Minibinder substitutions against a Pontibacter Activator of Hsp90 ATPase homologue 1/2-like protein

Target sequence: MSDKNLFEVEVNYTYTGNPEVVYSAWLNEQLARQWFAPGLGETEPVEIAAEVGGRFCIVQVRDGQPVSHHGEYLTLDQPYLISFTWAMDDMEDVDTVTIHIKPAGGGSAVRLVHQMDETWKDYADRTREAWLGMMQQMDELISR

Starting binder sequence: SSKAVKELLKELKKILKVLQKVADGTGTFKEVKKARKRQKKLEKKFPNGSKSSRELLKAFVKVVVAAVMAFVWGGDDIKKKVEKLAKLL

Modelled complex:
Amino acid sequence: MSDKNLFEVEVNYTYTGNPEVVYSAWLNEQLARQWFAPGLGETEPVEIAAEVGGRFCIVQVRDGQPVSHHGEYLTLDQPYLISFTWAMDDMEDVDTVTIHIKPAGGGSAVRLVHQMDETWKDYADRTREAWLGMMQQMDELISR
Amino acid sequence: SSKAVKELLKELKKILKVLQKVADGTGTFKEVKKARKRQKKLEKKFPNGSKSSRELLKAFVKVVVAAVMAFVWGGDDIKKKVEKLAKLL
């Protein structure tokens, strides 16, 4: 039985795009350069190998300091489910993010769950707001 | 008092030195990442210490995490947190 010192942040967002469009936007390198961490710093090269066991890496430069955000895709059930690990640089802290996508009228209802060690619980609100900002930017990019 | 407590304090002082550099604006993210790794090793090595040792380690964990977040998200000034932490030693 695993040790459960985990904490979850949940973000709900309704996109204007259908599930296929939303699913693709999460995994698209060119879009990710634009929706990842808007206003927090320059986004360096984005690399995404969108397959189970594939990896992604997004480097954000903040105040001259690059921070790589990287992970491994655990589940890719197009267009309804994306899950991946999430870590920064060479730090041992590894989180899990799960994105549930379902139809909502002509658009999509998305529930994002970010699971992290409880030592980070004081940053739950900042984590939620960061995801919300990225999801809002993504929605702008896929909308006309 | 014990050898284990002396070892814990020695390691925590190394972490504090990094945190003080971050508070003074001279610390680097590389140093903070190293401090986080050191702190996690202490948690594994010292899991069943006295109540005071466990509370001291928990206090360090919170400030190390704050230092990481200062580099990742920006905006946080950890100086007062580091000053409070130094008083515990």

The target was an Activator of Hsp90 ATPase homologue 1/2-like C-terminal domain-containing protein from Pontibacter, or possibly one domain of it. Its site included an acidic loop carrying Asp89, Asp90, Glu92 and Asp93, nonpolar surface from Val67, Met88, Met91, Trp120 and Tyr123, and a helix bearing Arg126 and Ala130. All structures and binding outcomes described here are computational predictions, and none came from an assay.

The 89-residue minibinder met this site mainly through its second and third helices. On helix 2, Phe29 rested against target Val67, while Lys33, Arg36, Lys37 and Lys40 formed salt bridges with the acidic loop. On helix 3, Val65, Val68, Met69 and Val72 covered the target's methionines and aromatic rings, and Trp73 lay against the target helix. Each trial altered the parent sequence, meaning the best design up to that point, and was judged against it.

Trial 1 changed binder Val65 to Tyr and Asp76 to Glu, and the calculation strongly disfavored the pair. Val65 had sat against target Trp120 and Tyr123, while Asp76, in a binder loop, had paired with target Arg126. The variant could not be placed reliably on the target. Tyrosine may have been too bulky beside the aromatic rings, although the longer acid could also have contributed.

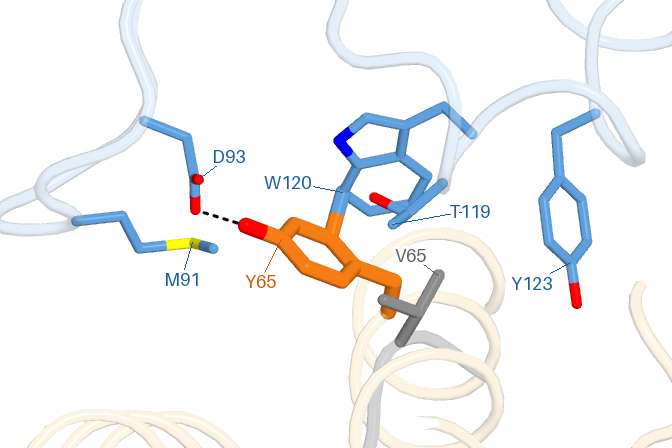
Binder Val65 to Tyr, with the old side chain in gray, the new one in orange, and target residues including Trp120 and Tyr123 in blue. In every panel, a dashed line is a polar contact in that particular model; only those that persist from model to model count as bonds in the text.

In trial 2, binder Lys37 to Arg and Met69 to Lys were predicted to be very damaging. Lys37 had formed a salt bridge with target Asp90, and Met69 had lain across target Trp120 and Tyr123. No dependable complex emerged. Since arginine preserved the charge at position 37, the likelier cause was the charge introduced at 69, where a flexible nonpolar chain had covered the rings.

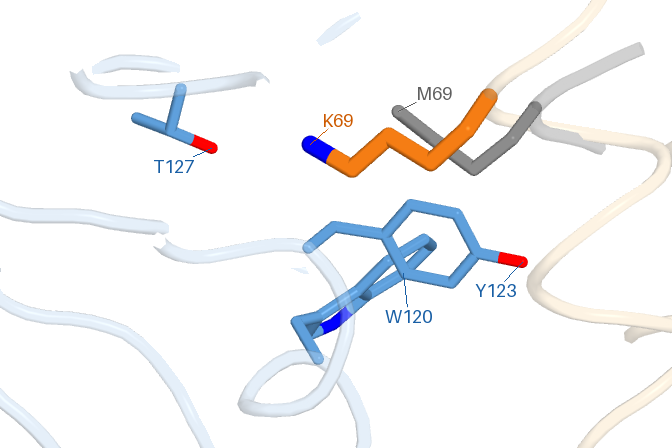
Binder Met69 to Lys beside target Trp120, Tyr123 and Thr127.

Trial 3 combined binder Glu11 to Gln, Glu55 to Lys and Val68 to Lys, and was heavily disfavored by the calculation. Neither glutamate had made lasting contact with the target, whereas Val68 had nestled against target Met91 and Trp120. The variant's position was uncertain, but the cost of stripping water from a lysine in that nonpolar spot offered a plausible explanation.

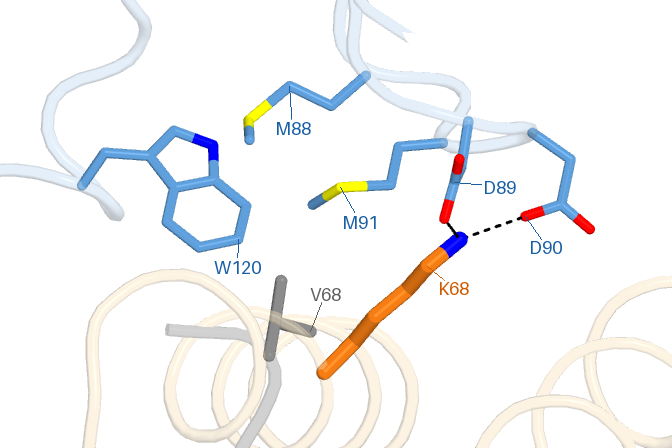
Binder Val68 to Lys among target Met88, Asp89, Asp90, Met91 and Trp120.

The calculation also strongly disfavored trial 4, binder Val65 to Ser with Phe71 to Val. Val65 had contacted target Trp120 and Tyr123, while Phe71, farther along helix 3, had only grazed target Arg62. The model gave no trustworthy arrangement for the variant. Serine probably offered the rings too little nonpolar surface, and removing the phenylalanine may have disturbed the binder's own packing.

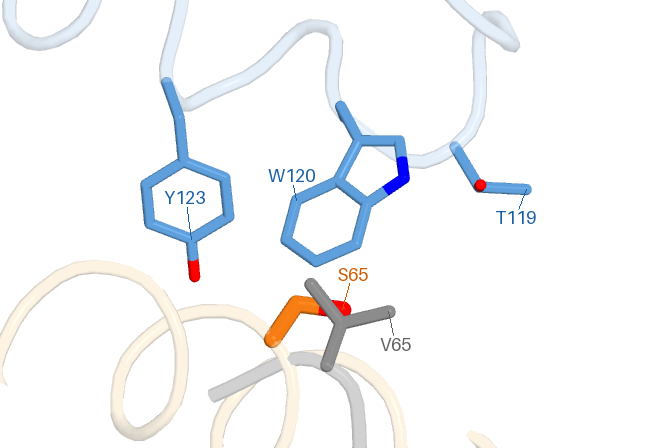
Binder Val65 to Ser near target Thr119, Trp120 and Tyr123.

Trial 5 made binder Lys40 to His, Ala66 to Leu and Gly74 to Gln, a set predicted to be damaging. The salt bridge from Lys40 to target Asp93 gave way to faint histidine contacts with target Glu92 and Asp93. Leu66 on helix 3 pressed against target Tyr123, which alanine had scarcely reached, and Gln74 in the following loop met target Leu40. The added packing apparently did not offset the loss of the charge pair or of the glycine's backbone freedom.

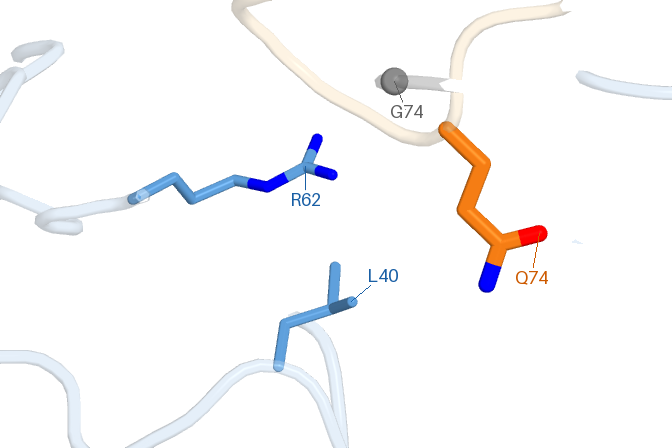
Binder Gly74 to Gln with target Leu40 and Arg62.

In trial 6, binder Val5 to Ala, Arg36 to Tyr and Gly75 to Ala were predicted to be tolerated, with essentially no net change. Positions 5 and 75 had no persistent target contact before or after. Tyr36 replaced arginine's salt bridge to target Asp93 with a hydrogen bond and laid its ring against target Met91, Asp93 and Trp120. Elsewhere, binder Lys40 lost its bridge to target Asp93, Val61 its contact with target Thr119, and Trp73 its backbone hydrogen bond to target Arg62. Gains and losses may have canceled, and the parent sequence was retained.

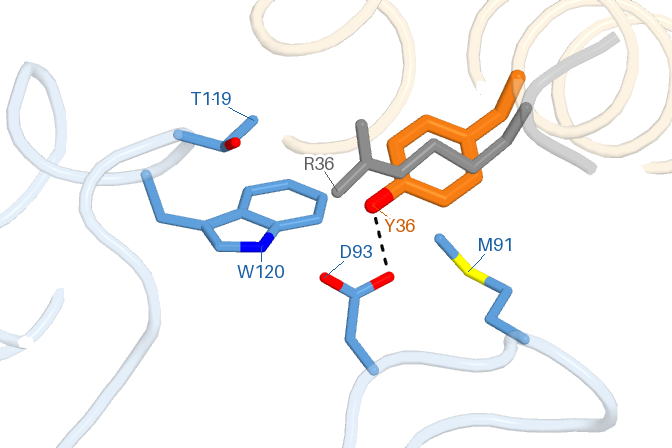
Binder Arg36 to Tyr alongside target Met91, Asp93, Thr119 and Trp120.

Trial 7, binder Arg36 to His and Lys40 to Asp, was disfavored by the calculation. Both original residues had paired with target Asp93, and the variant had no well-defined placement. Histidine is mostly neutral and aspartate is negative, so attraction to the acidic loop had probably turned into repulsion at this part of helix 2.

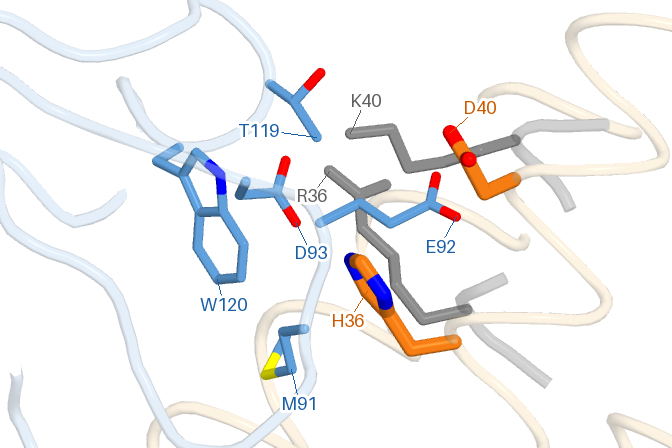
Binder Arg36 to His and Lys40 to Asp, with target residues including Met91, Glu92 and Asp93.

Trial 8 introduced binder Phe29 to Gln, Lys40 to Ile and Val68 to Pro, which together were predicted to be severely damaging. The old side chains had engaged target Val67, Asp93, and Met91 with Trp120, respectively, and the new contacts could not be determined. Proline lacks the backbone NH that a helix needs and may have distorted helix 3, though the missing ring and charge were also possible causes.

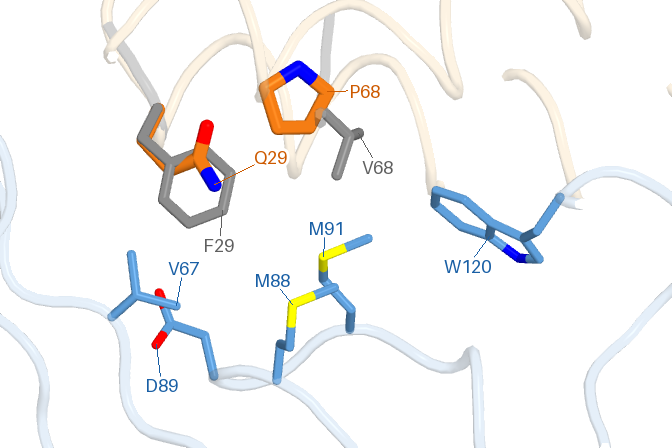
Binder Phe29 to Gln and Val68 to Pro, overlaid on the parent sequence's pose, with target Val67, Met88, Asp89, Met91 and Trp120.

The calculation disfavored trial 9, which changed binder Phe29 to Tyr and Val65 to Leu. Tyr29 stayed on target Val67 and added a hydrogen bond to target Asp89, while Leu65 kept target Trp120 and Tyr123 and also reached Thr119. However, binder Lys33 lost its salt bridge to Asp89, and Trp73 its backbone hydrogen bond to target Arg62. The hydroxyl may have competed with Lys33, or leucine may have fitted less well than valine, but the contacts did not settle the matter.

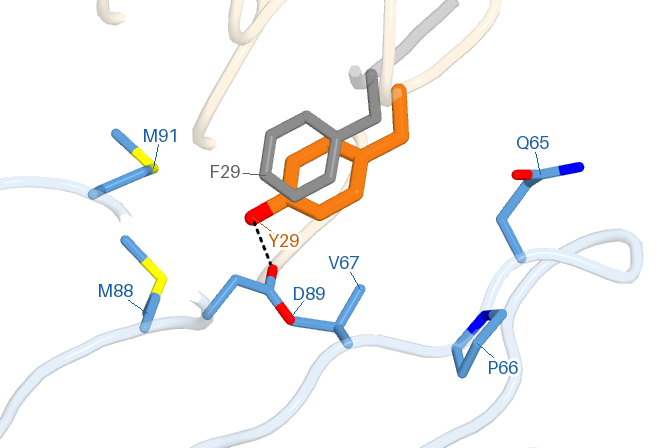
Binder Phe29 to Tyr near target residues including Val67, Asp89 and Met91.

Trial 10 paired binder Phe29 to Tyr with Val68 to Thr and was predicted to be highly damaging. No reliable binding geometry was found. Threonine has nearly the shape of valine but carries a hydroxyl in place of a methyl group. Because Tyr29 had accompanied a smaller setback in trial 9, the result suggested that even modest polarity was unwelcome against target Met91 and Trp120.

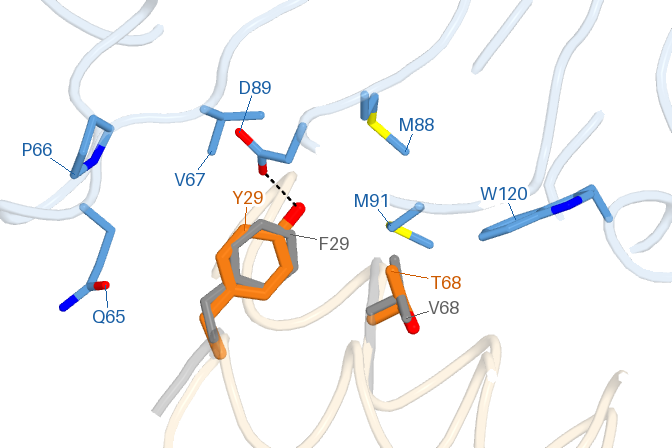
Binder Phe29 to Tyr and Val68 to Thr, with target residues including Val67, Asp89, Met91 and Trp120.

In trial 11, binder Ala66 to Ser, Phe71 to Tyr and Lys81 to Arg were disfavored by the calculation. All three positions had made only glancing contact. Ser66 now hydrogen-bonded to target Tyr123, Tyr71 made a backbone hydrogen bond to target Arg62, and Arg81 on helix 4 remained marginal. Binder Val61 left target Thr119, and Trp73 lost its bond to Arg62 while gaining contact with target Trp86 and Met134. These mixed changes did not explain the decline.

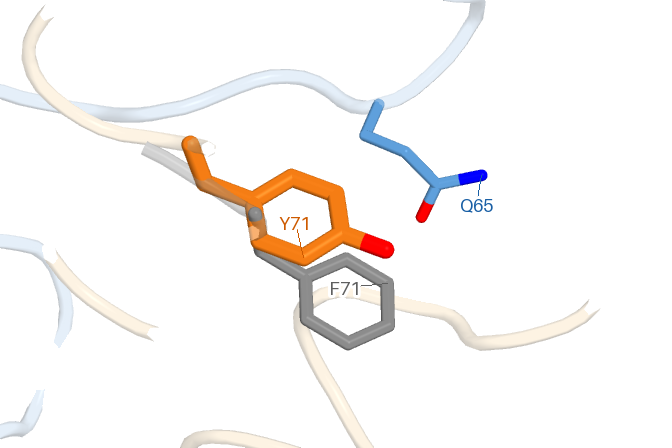
Binder Phe71 to Tyr with target Gln65.

Trial 12, binder Lys33 to Leu and Lys37 to Leu, was predicted to be tolerated and came out about level with the parent sequence. The lysines' salt bridges to target Asp89 and Asp90 disappeared, but Leu33 still lay against target Asp89 and Met91, and Leu37 brushed target Glu92. Binder Lys40 gained a bridge to Glu92. The original charge pairs seemed replaceable, perhaps because exposed salt bridges compete with water. Neither leucine was carried forward.

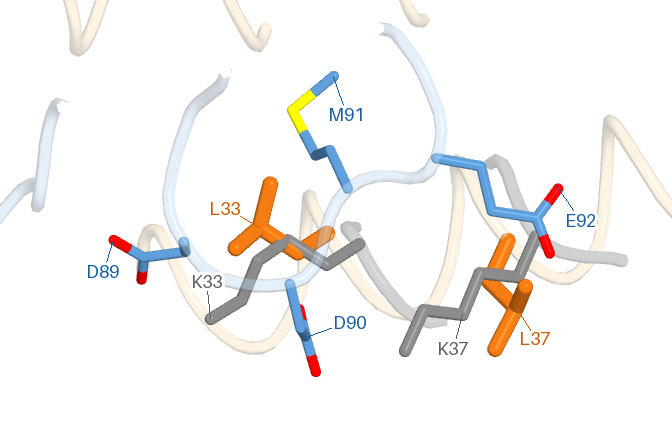
Binder Lys33 to Leu and Lys37 to Leu beside target Asp89, Asp90, Met91 and Glu92.

Binder Arg36 to Lys, Lys37 to Phe and Ala66 to Pro made up trial 13, which the calculation disfavored by a wide margin. Arg36 and Lys37 had bridged to target Asp93 and Asp90, and the variant could not be modelled on the target with confidence. Positions 36 and 37 had each already lost their charge in tolerated variants, so a proline within helix 3 was the leading suspect.

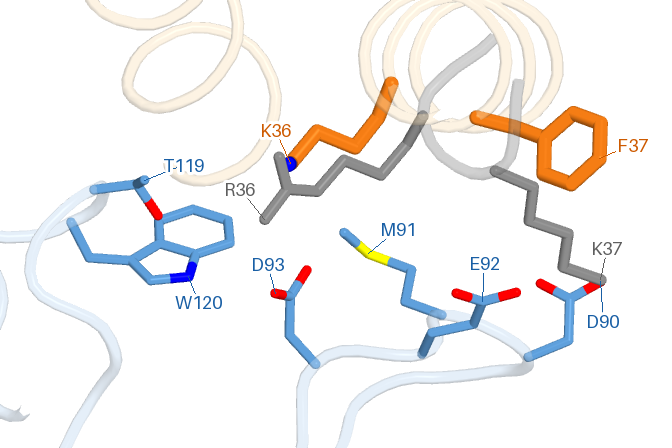
Binder Arg36 to Lys and Lys37 to Phe, with target residues including Asp90, Met91, Glu92 and Asp93.

Trial 14 changed binder Phe29 to Trp, Arg36 to Tyr and Arg38 to Ile, and was predicted to be advantageous. Trp29 kept the contact with target Val67, spread onto target Gln65 and Met91, and formed a hydrogen bond to Asp89 and a backbone hydrogen bond to Gln65. Tyr36 exchanged the old salt bridge for packing against target Met91 and Asp93, with hydrogen bonds to the Asp93 side chain and the backbone of Glu92 and Asp93. Position 38 made no steady contact in either form. Binder Lys44 gained a salt bridge to target Glu92, while Lys33 lost its bridge to target Asp90.

Rings bearing a hydrogen-bond donor plausibly suited a loop in which methionine sits among acids. Tyr36 had also appeared in the neutral trial 6, which hinted at a role for Trp29 or the combination without isolating either. All three substitutions entered the parent sequence.

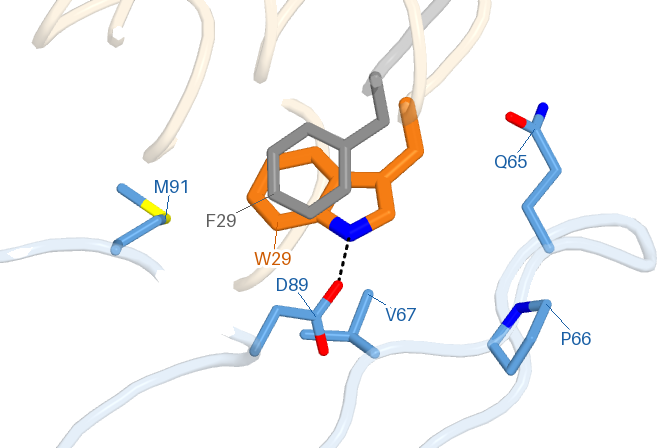
Binder Phe29 to Trp with target Gln65, Pro66, Val67, Asp89 and Met91.

In trial 15, binder Val68 to Ile and Ile78 to Pro were favored by the calculation. Ile68 touched the same target residues as valine had, Met91 and Trp120, and its extra carbon may have filled the space more fully. Position 78 had no lasting target contact before or after, but proline could have stiffened the loop in which it sat. The effects could not be separated, and both substitutions joined the parent sequence.

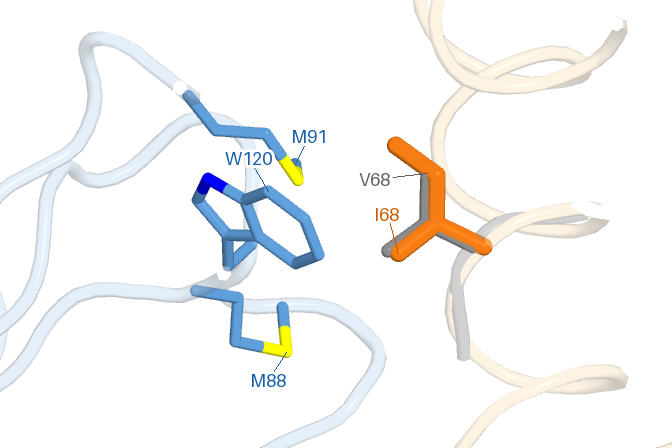
Binder Val68 to Ile among target Met88, Met91 and Trp120.

Trial 16 changed binder Ile68 to Ser and Lys81 to Phe, and was predicted to be very damaging. Ser68 still touched target Trp120 but no longer reached Met91, and Phe81 lost lysine's slight contact with target Tyr123. A small polar residue probably left the nonpolar spot underfilled, consistent with the earlier variants at 68, although Phe81 may have shared the blame. The parent sequence stayed unchanged.

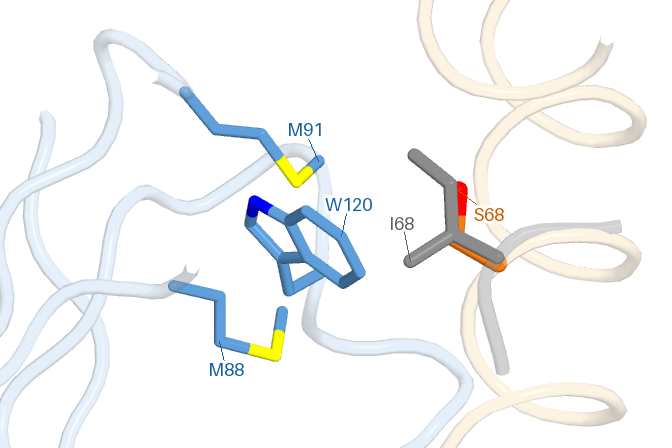
Binder Ile68 to Ser among target Met88, Met91 and Trp120.

The best design overall came from trial 15 and carried Phe29 to Trp, Arg36 to Tyr, Arg38 to Ile, Val68 to Ile and Ile78 to Pro. The calculation strongly favored it over the starting binder, and its interface was predicted with confidence.

Final binder sequence: SSKAVKELLKELKKILKVLQKVADGTGTWKEVKKAYKIQKKLEKKFPNGSKSSRELLKAFVKVVVAAIMAFVWGGDDPKKKVEKLAKLL

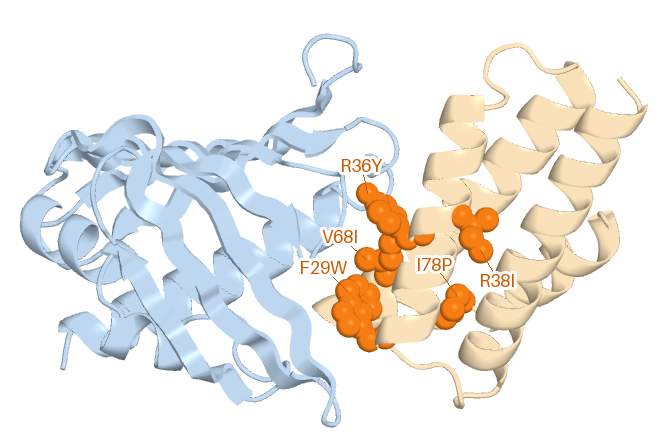
The whole final complex, with the target in pale blue, the binder in pale orange, and side chains that differ from the start as orange spheres.

For this target, the predictions favored a nonpolar face on binder helix 3, although every preference was inferred from substitutions made in groups. The best-supported was an aliphatic residue at 68, isoleucine or valine, against target Met91 and Trp120. Beside it, a compact Val65 and a flexible Met69 covered target Trp120 and Tyr123. Binder Val72, on target Val67 and Met88, and binder Trp73, among target Leu40, His69, Trp86, Arg126 and Ala130, completed the face but were never varied.

On helix 2, the predictions favored aromatic hydrogen-bond donors, Trp29 and Tyr36, around target Met91, with Lys40 and Lys44 supplying positive charge toward target Asp93 and Glu92. Binder positions 33 and 37 accepted leucine in place of lysine. The predictions argued against polar or charged residues at 68, lysine at 69, larger or polar residues at 65, loss of the positive charge at 40, and proline within helix 3.